# Editing a minibinder against a bacterial HEPN domain protein

The target, a bacterial HEPN domain-containing protein (possibly a single domain of it): MKPYESWLIKAYHDLISAKKLARDEEPVLDTAIYHTQQCAEKALKAYLSYKQQPPQKSHNLRLLVELCQEIDETFAELLDDAEELSPFATAYRYPDIIMEPDAQEVEVAAKQAEKIFDFVRQKVPLSDEVIAKITGTIVRTGG

The starting design, an 80-residue minibinder: SEERRERMRRLYLQILRAPIEEAEEIRERLRRRSGEETEEEAEEIKEIAYDLAYMMERLIEEDPELRELMEELMSVVEQL

Predicted complex (target, then binder):
């Protein structure tokens, strides 16, 4: 499995984690919104990995989108979404920061993360195996 | 919307204050020569400060309170 494919699978796991945490009987909204930022970060890093760009340590989504824009200008479409999601990683690092998003705010963030994720997955080649893992369309349980 | 913008502003105020406190603690421990782990924490908090400065570049042009806190963070980090 190529590194960028692994990044996308992990991004997908963050996205479904955010949705599950927000929609559960006992929602955990601060953690859910953190995962929306993580999904976007990993998706953008997947694109940069696919394009063989230097690894980025930054959690700054605006910076990551701007790096992708240097390769493909259409990434500019994601700048506003990236900027809105960007603070949630830093906020989550500090337990004393009170981050109390409501359910609607988390739903908006999840849609923004999904947009970024879908944008990237359309820009990189994916095997049928990886597609199945990131869409949930084919489930093999071994019976 | 203006409500969303104000909520994000209040969040950014917290996001700046917490690393200031952490950087001040790291600076105090470095003065006491607390070891190699403190130097790694100093590098990490510097990276966080630089990421915040980049992320908030346009916001601090419009908000004097955020700008003041950002300047305070960079001042402490510069001493590490």
């Amino acid at each position: 499995m190529k590194p960028y494919e692994s990044w996308l699978i992990k991004a997908y796991h963050d996205l479904i984690s955010a949705k599950k945490l927000a929609r559960d009987e006992e929602p955990v909204l601060d953690t859910a919104i953190y995962h929306t930022q993580q999904c976007a970060e990993k998706a953008l890093k997947a694109y940069l990995s696919y394009k063989q760009q230097p690894p980025q340590k930054s959690h700054n989504l605006r910076l990551l989108v701007e790096l992708c824009q240097e390769i493909d200008e259409t990434f500019a479409e994601l700048l506003d979404d990236a900027e809105e999601l960007s603070p949630f990683a830093t906020a989550y690092r500090y337990p004393d920061i009170i981050m109390e998003p409501d359910a609607q705010e988390v739903e908006v963030a999840a849609k923004q993360a999904e947009k970024i994720f879908d944008f990237v997955r359309q820009k990189v080649p994916l095997s049928d195996e990886v597609i199945a893992k990131i869409t949930g369309t084919i489930v093999r349980t071994g019976g | 919307s203006e409500e969303r913008r104000e909520r994000m502003r209040r969040l950014y105020l917290q996001i700046l204050r917490a690393p200031i406190e952490e950087a001040e603690e790291i600076r105090e421990r470095l003065r006491r020569r607390s070891g190699e782990e403190t130097e790694e924490e100093a590098e990490e908090i510097k990276e966080i400060a630089y990421d915040l400065a980049y992320m908030m570049e346009r916001l601090i042009e419009e908000d004097p309170e955020l700008r003041e806190l950002m300047e305070e963070l960079m001042s402490v980090v510069e001493q590490l």

The site on the target combined a largely nonpolar patch, formed by P87, F88, T90, A91, Y94 and I97, with a polar stretch running from K57 to E66. Around the patch lay the target's charged E83, E84, R93 and E105. The binder's first helix lay across the patch, while its second reached from target R93 to the polar stretch.

All the structures and binding effects described here came from computation, and none was measured. A script chose the edits, and each mutant was made from and compared with the incumbent, the best design up to that point.

## The first helix, from target Y94 to E84

P19A replaced a first-helix proline that rested against target Y94. Predicted affinity rose, and this mutant became the incumbent. A19 only grazed Y94, but binder M8, L11 and I15 gained contacts with target E84, A91 and I97, respectively, while some contacts with target P87 and N60 disappeared. Proline cannot donate a backbone hydrogen bond, so removing it may have let the helix settle more comfortably on the patch.

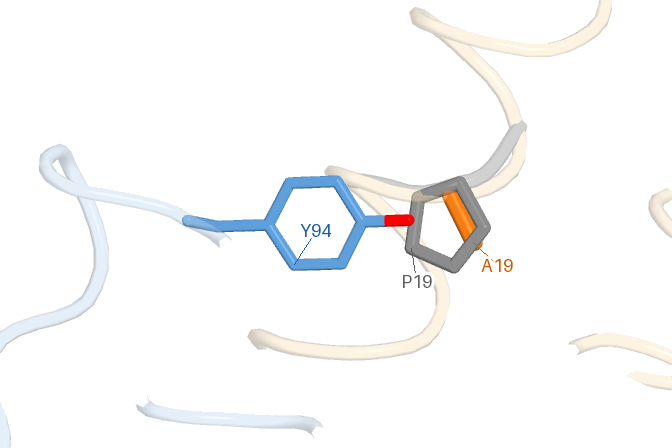
P19A beside target Y94, with the old side chain in gray, the new one in orange and the target in blue. Dashes in these pictures mark polar contacts in a single prediction; the description keeps to bonds found in a majority of the models.

R4F/E22N/E47Y changed three charged binder residues. On the first helix, R4 had formed a salt bridge with target E84 and a hydrogen bond with Q112, and E22 had paired with target R93 and hydrogen-bonded to Y94. On the second, E47 had paired with target K57. The mutant was far less likely to bind, by the model. The new side chains still touched E84, Y94 and K57, but those salt bridges and hydrogen bonds were gone. Packing probably made a poor substitute, although no single edit could be blamed.

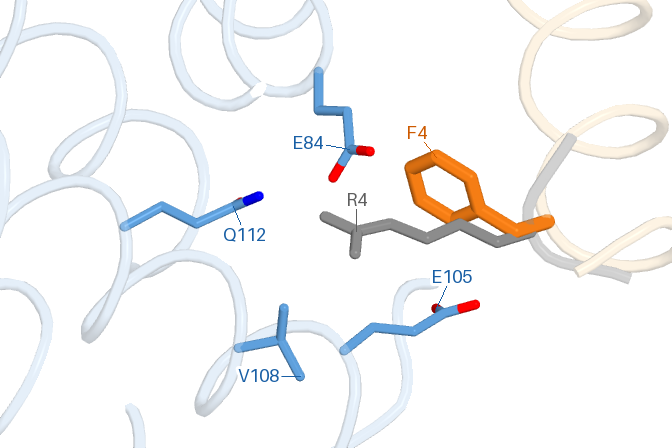
R4F with target E84, E105, V108 and Q112.

M8R put an arginine in place of a first-helix methionine that lay against target E84 and P87. Predicted affinity was essentially unchanged, and the incumbent kept M8. The arginine touched the same residues without forming a salt bridge to E84, which may be why the added charge brought no benefit.

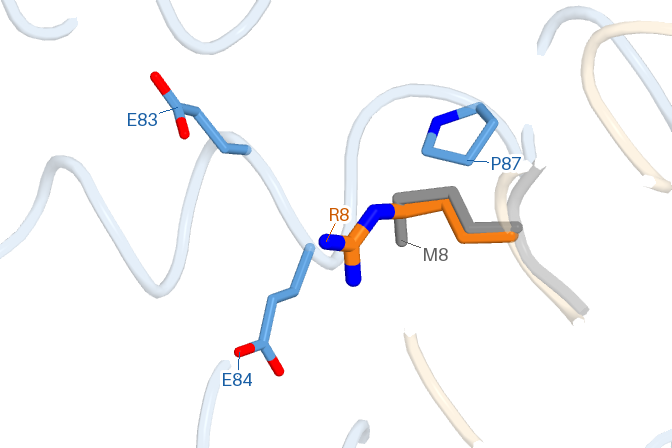
M8R near target E83, E84 and P87.

L11W/A18L enlarged two first-helix residues facing the patch, where L11 had nestled against target P87, F88 and A91, and A18 against Y94. The predicted effect was strongly negative. W11 kept F88 and reached target M99 but lost P87 and A91, while L18 added target D96 and I97. Farther off, binder D51 lost its hydrogen bond to the backbone of target H59. The extra bulk may have shifted the binder out of a close fit.

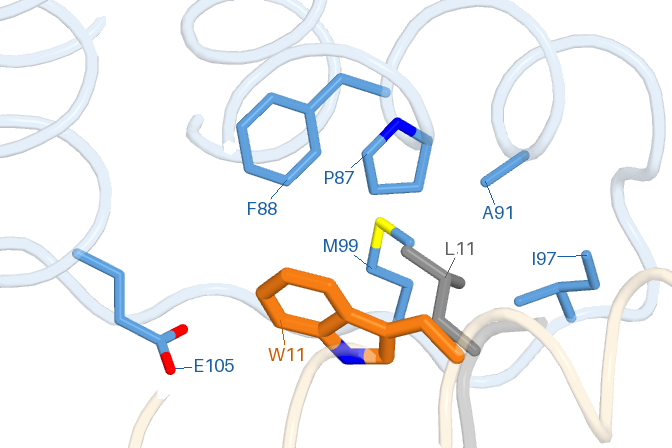
L11W among target P87, F88, A91, I97 and M99.

## The charged edges

R58K shortened a second-helix side chain that formed a salt bridge with target E83. By the model, the mutant was about as likely to bind as the incumbent, which stayed. K58 had no stable contact with the target, suggesting that this bridge contributed little. Charges exposed to water often gain little by pairing.

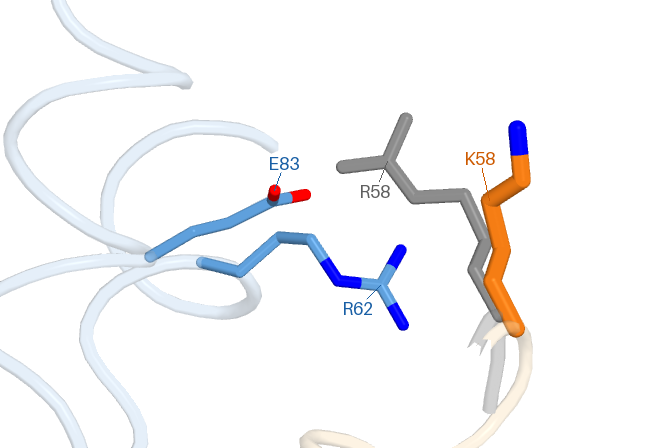
R58K with target R62 and E83.

R7V/E44D/E57W altered other charge pairs: first-helix R7 with target E105, and second-helix E44 and E57 with target R93 and R62. The combination was predicted to weaken binding. V7 and W57 merely brushed their former partners, and D44 made no lasting contact, perhaps because aspartate was too short to reach. The lost salt bridges were the likely cause, though their separate costs were unknown.

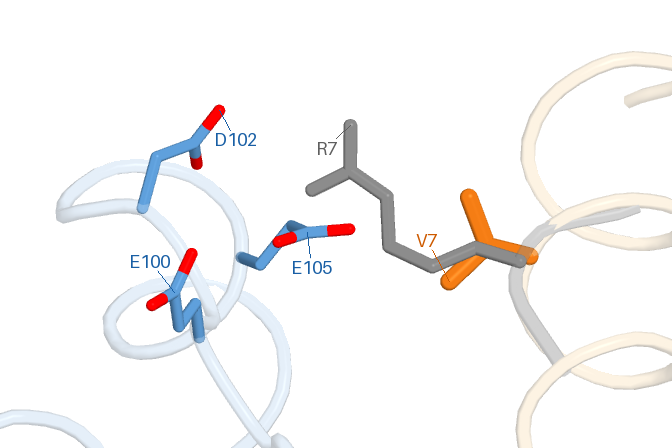
R7V facing target E100, D102 and E105.

## The nonpolar patch and its neighbors

L11F/Y12H/A18S changed the face of the first helix, where L11 met target P87, F88 and A91, Y12 met P87, and A18 met Y94. Predicted affinity fell sharply. H12 and S18 kept their partners, but F11 traded target F88 for I97 and M99. Binder M55 shifted from target N60 toward P87, binder M8 left target E84, and binder D51 again lost its bond to the target's H59 backbone. An aromatic ring at position 11 may have disturbed the fit, but both rings tried there came with other edits.

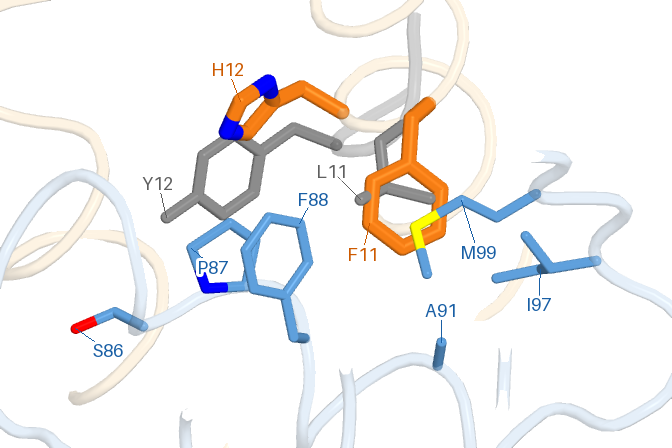
L11F and Y12H beside target P87, F88, A91, I97 and M99.

E21R reversed the charge of a first-helix residue that had no consistent contact with the target. The predicted effect was roughly neutral, and the edit was not carried forward. R21 did form a salt bridge with target D96, but the cost of stripping water from a flexible side chain and holding it still may have offset the gain.

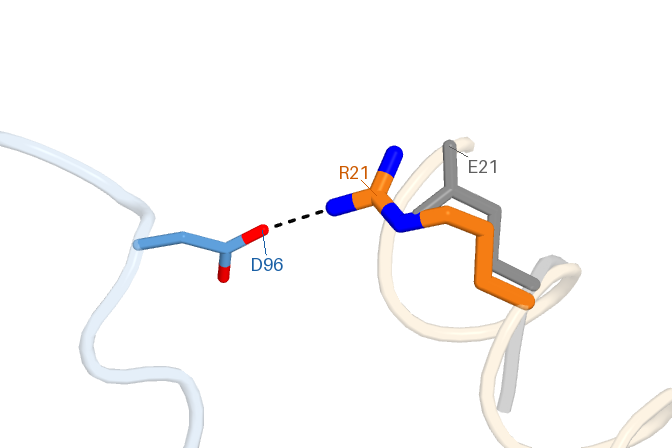
E21R and target D96.

A18G removed the methyl group with which the binder's A18 leaned on target Y94. Predicted affinity fell. G18 scarcely reached the ring, and although binder A19 now packed against it, binder E21 came close to the similarly charged target D96. Lost packing, that repulsion and glycine's tendency to loosen helices could each have contributed.

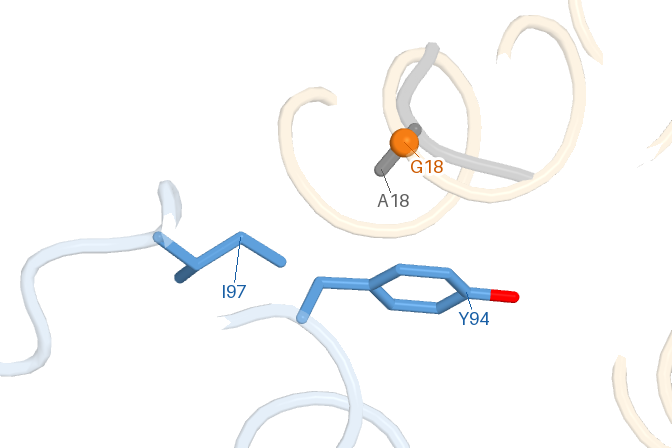
A18G next to target Y94 and I97.

I15L/A18Q/M55I involved both helices. On the first, I15 had sat against target T90, A91 and I97, and A18 against Y94; on the second, M55 had touched target N60 and S86. These edits were predicted to weaken binding greatly. L15 kept the same neighbors and Q18 added I97, but I55 and binder Y54 both lost their packing on N60, and binder M8 left target E84. A poorer match in shape was plausible, though the contacts did not single out an edit.

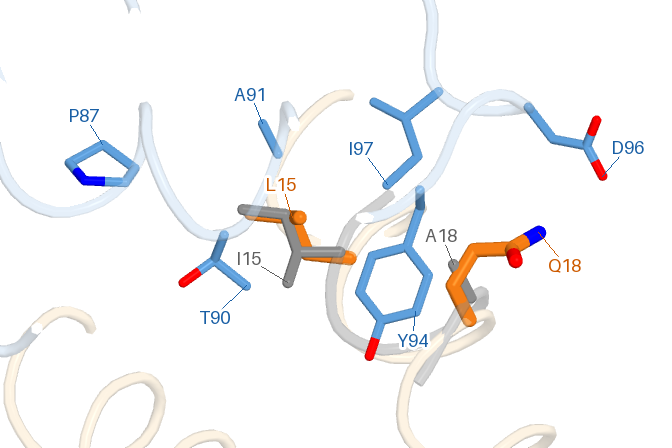
I15L and A18Q with target T90, A91, Y94 and I97.

I15S/D51T placed a small polar residue where binder I15 met target T90, A91 and I97. It also replaced second-helix D51, which lay against target S58 and N60 and hydrogen-bonded to S58 and the H59 backbone. The model made this mutant much less likely to bind. It could not be placed reliably on the target, so its contacts were unknown. Giving up a hydrophobic anchor and a polar one together may have left too little to hold it in position.

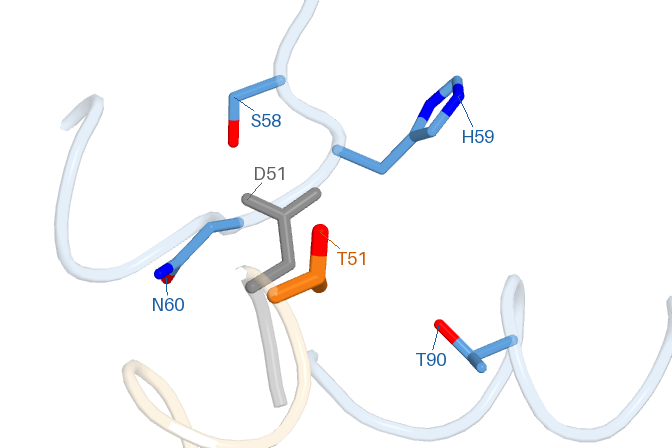
D51T, overlaid on the earlier design's pose, with target S58, H59, N60 and T90.

A18G/E57H again removed the binder's methyl group beside target Y94, and also replaced the second-helix glutamate paired with target R62. The predicted effect was negative. As before, G18 hardly touched Y94 and binder E21 approached target D96, while H57 found no steady partner. Since A18G alone had already lowered predicted affinity, the cost of E57H remained unclear.

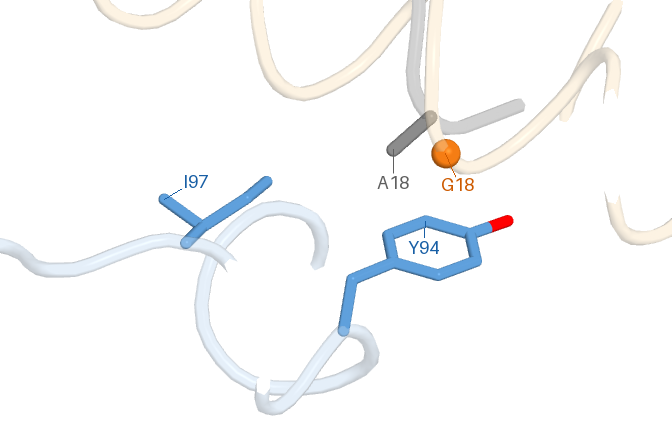
A18G from the A18G/E57H mutant, with target Y94 and I97.

## Across the polar rim and the central face

R4K/E47Q/Y54H edited the binder residues that paired with target E84 and K57, along with second-helix Y54. That tyrosine had rested on target N60, R62, L63 and E66, with a hydrogen bond to E66 and a backbone hydrogen bond to R62. The mutant was more likely to bind, by the model, and its edits joined P19A in the new incumbent.

H54 kept those hydrogen bonds and added one to N60, and binder M55 regained contact with target P87. K4 preserved the E84 salt bridge without the bond to target Q112, while Q47 gave up the K57 bridge. The smaller, more polar ring may have suited this stretch better, but its contribution was not isolated.

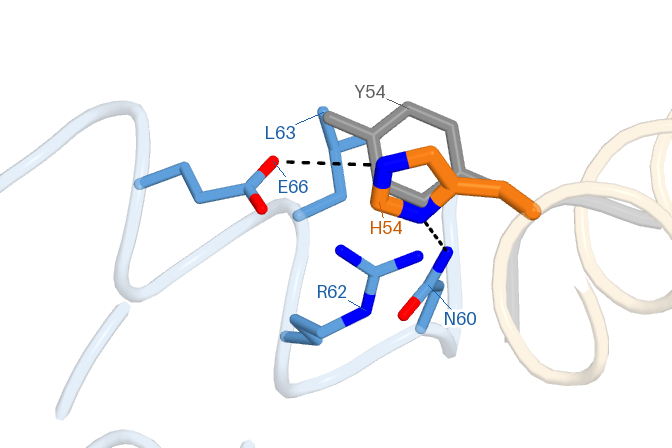
Y54H among target N60, R62, L63 and E66.

K4A/I15Y/A19F ran along the first helix, where K4 paired with target E84, I15 touched target T90, A91 and I97, and A19 skimmed target Y94. Predicted affinity dropped steeply. Y15 added hydrogen bonds to the target backbone at P87 and A91, and F19 spread over T90, Y94 and I97. However, the E84 salt bridge vanished, and binder L11, E22 and E44 lost packing on target A91, Y94 and R93, respectively. The large rings may have made their new contacts at the expense of more useful ones, and the lost charge may have added to the cost.

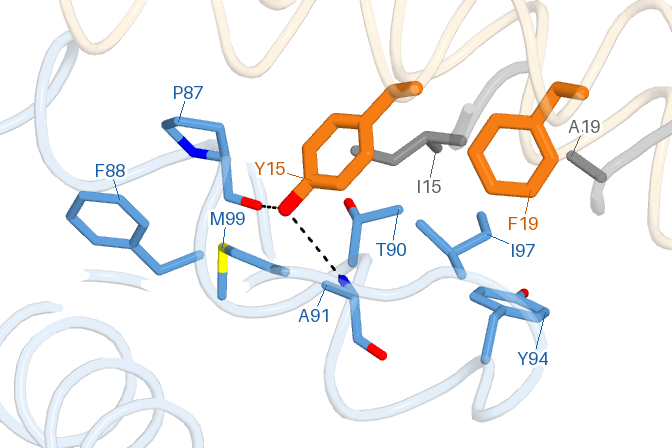
I15Y and A19F against target P87, T90, A91, Y94 and I97.

R7K/E57D shortened two binder side chains without changing their charges: R7, paired with target E105, and E57, paired with target R62. The edits were predicted to strengthen binding, and both passed into the incumbent. Both salt bridges survived, and the only new contact brought binder R58 near the similarly charged target R62. The contacts therefore did not explain the gain.

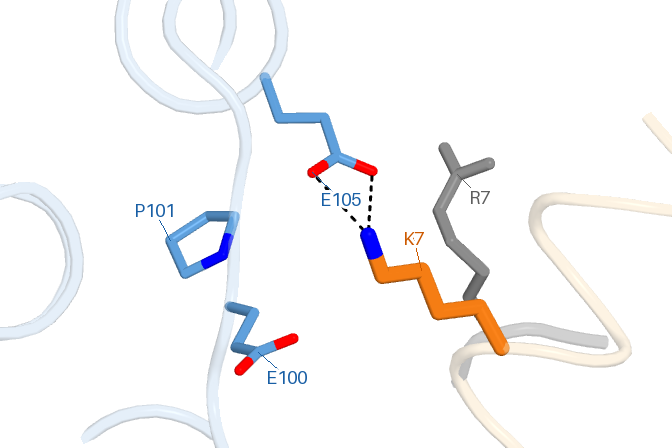
R7K near target E100, P101 and E105.

L11P introduced a proline within the first helix, where leucine met target P87, F88 and A91. The predicted effect was large and negative. P11 retained only a glancing contact with P87, and binder M8 lost its own contact there. Proline probably both removed hydrophobic packing and distorted the helix.

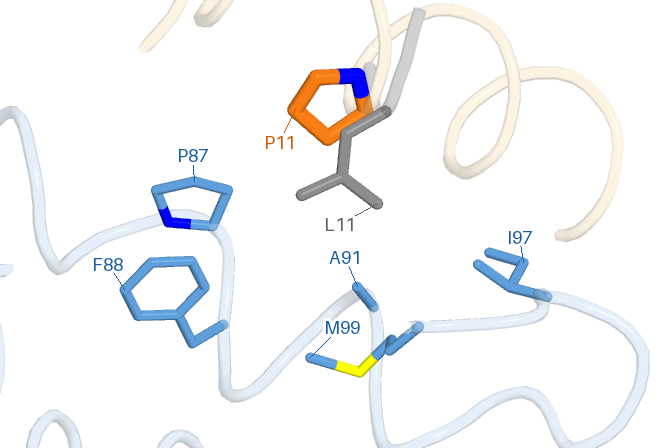
L11P with target P87, F88, A91, I97 and M99.

## The whole interface

The best design overall carried R4K/R7K/P19A/E47Q/Y54H/E57D. By the model, it was far more likely to bind than the starting design, and its interface was predicted with confidence.

Its sequence: SEEKREKMRRLYLQILRAAIEEAEEIRERLRRRSGEETEEEAEEIKQIAYDLAHMMDRLIEEDPELRELMEELMSVVEQL

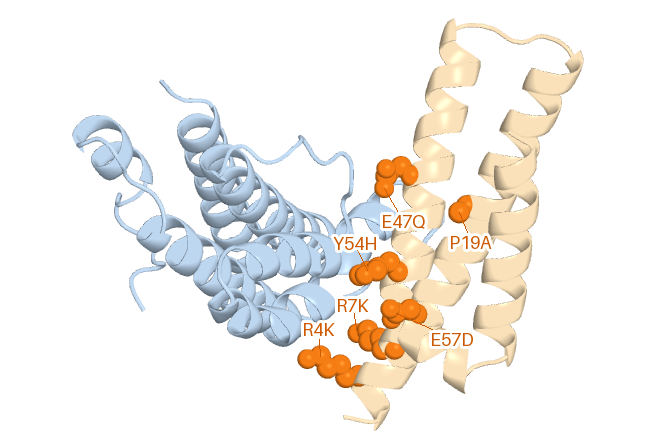
The final complex, with the target in pale blue, the binder in pale orange and the side chains that differ from the start as orange spheres.

On the target's nonpolar patch, the predictions favored an unbroken helix with modest aliphatic side chains: binder L11 on target P87, F88 and A91, binder I15 on target T90, A91 and I97, and binder A18 on target Y94 and I97. Single edits supported leucine over proline at 11, alanine over glycine at 18 and alanine over proline at 19. Mutants with larger residues at these positions or a replacement for I15 all had much lower predicted affinity, though each contained several edits.

On the polar stretch, the favored design offered hydrogen-bonding partners: binder D51 for target S58 and H59, and binder H54 for target N60 and E66. Around the edges it kept complementary charges, with lysines at binder positions 4 and 7 for target E84 and E105, glutamates at 22 and 44 for target R93, and aspartate at 57 for target R62. These preferences also came from combined edits. Salt bridges to target K57, E83 and D96 appeared optional.

Overall, the predictions favored keeping this close fit and its polar anchors, while avoiding proline or glycine in the first helix's binding face, added bulk over the patch, and the loss of several salt bridges at once.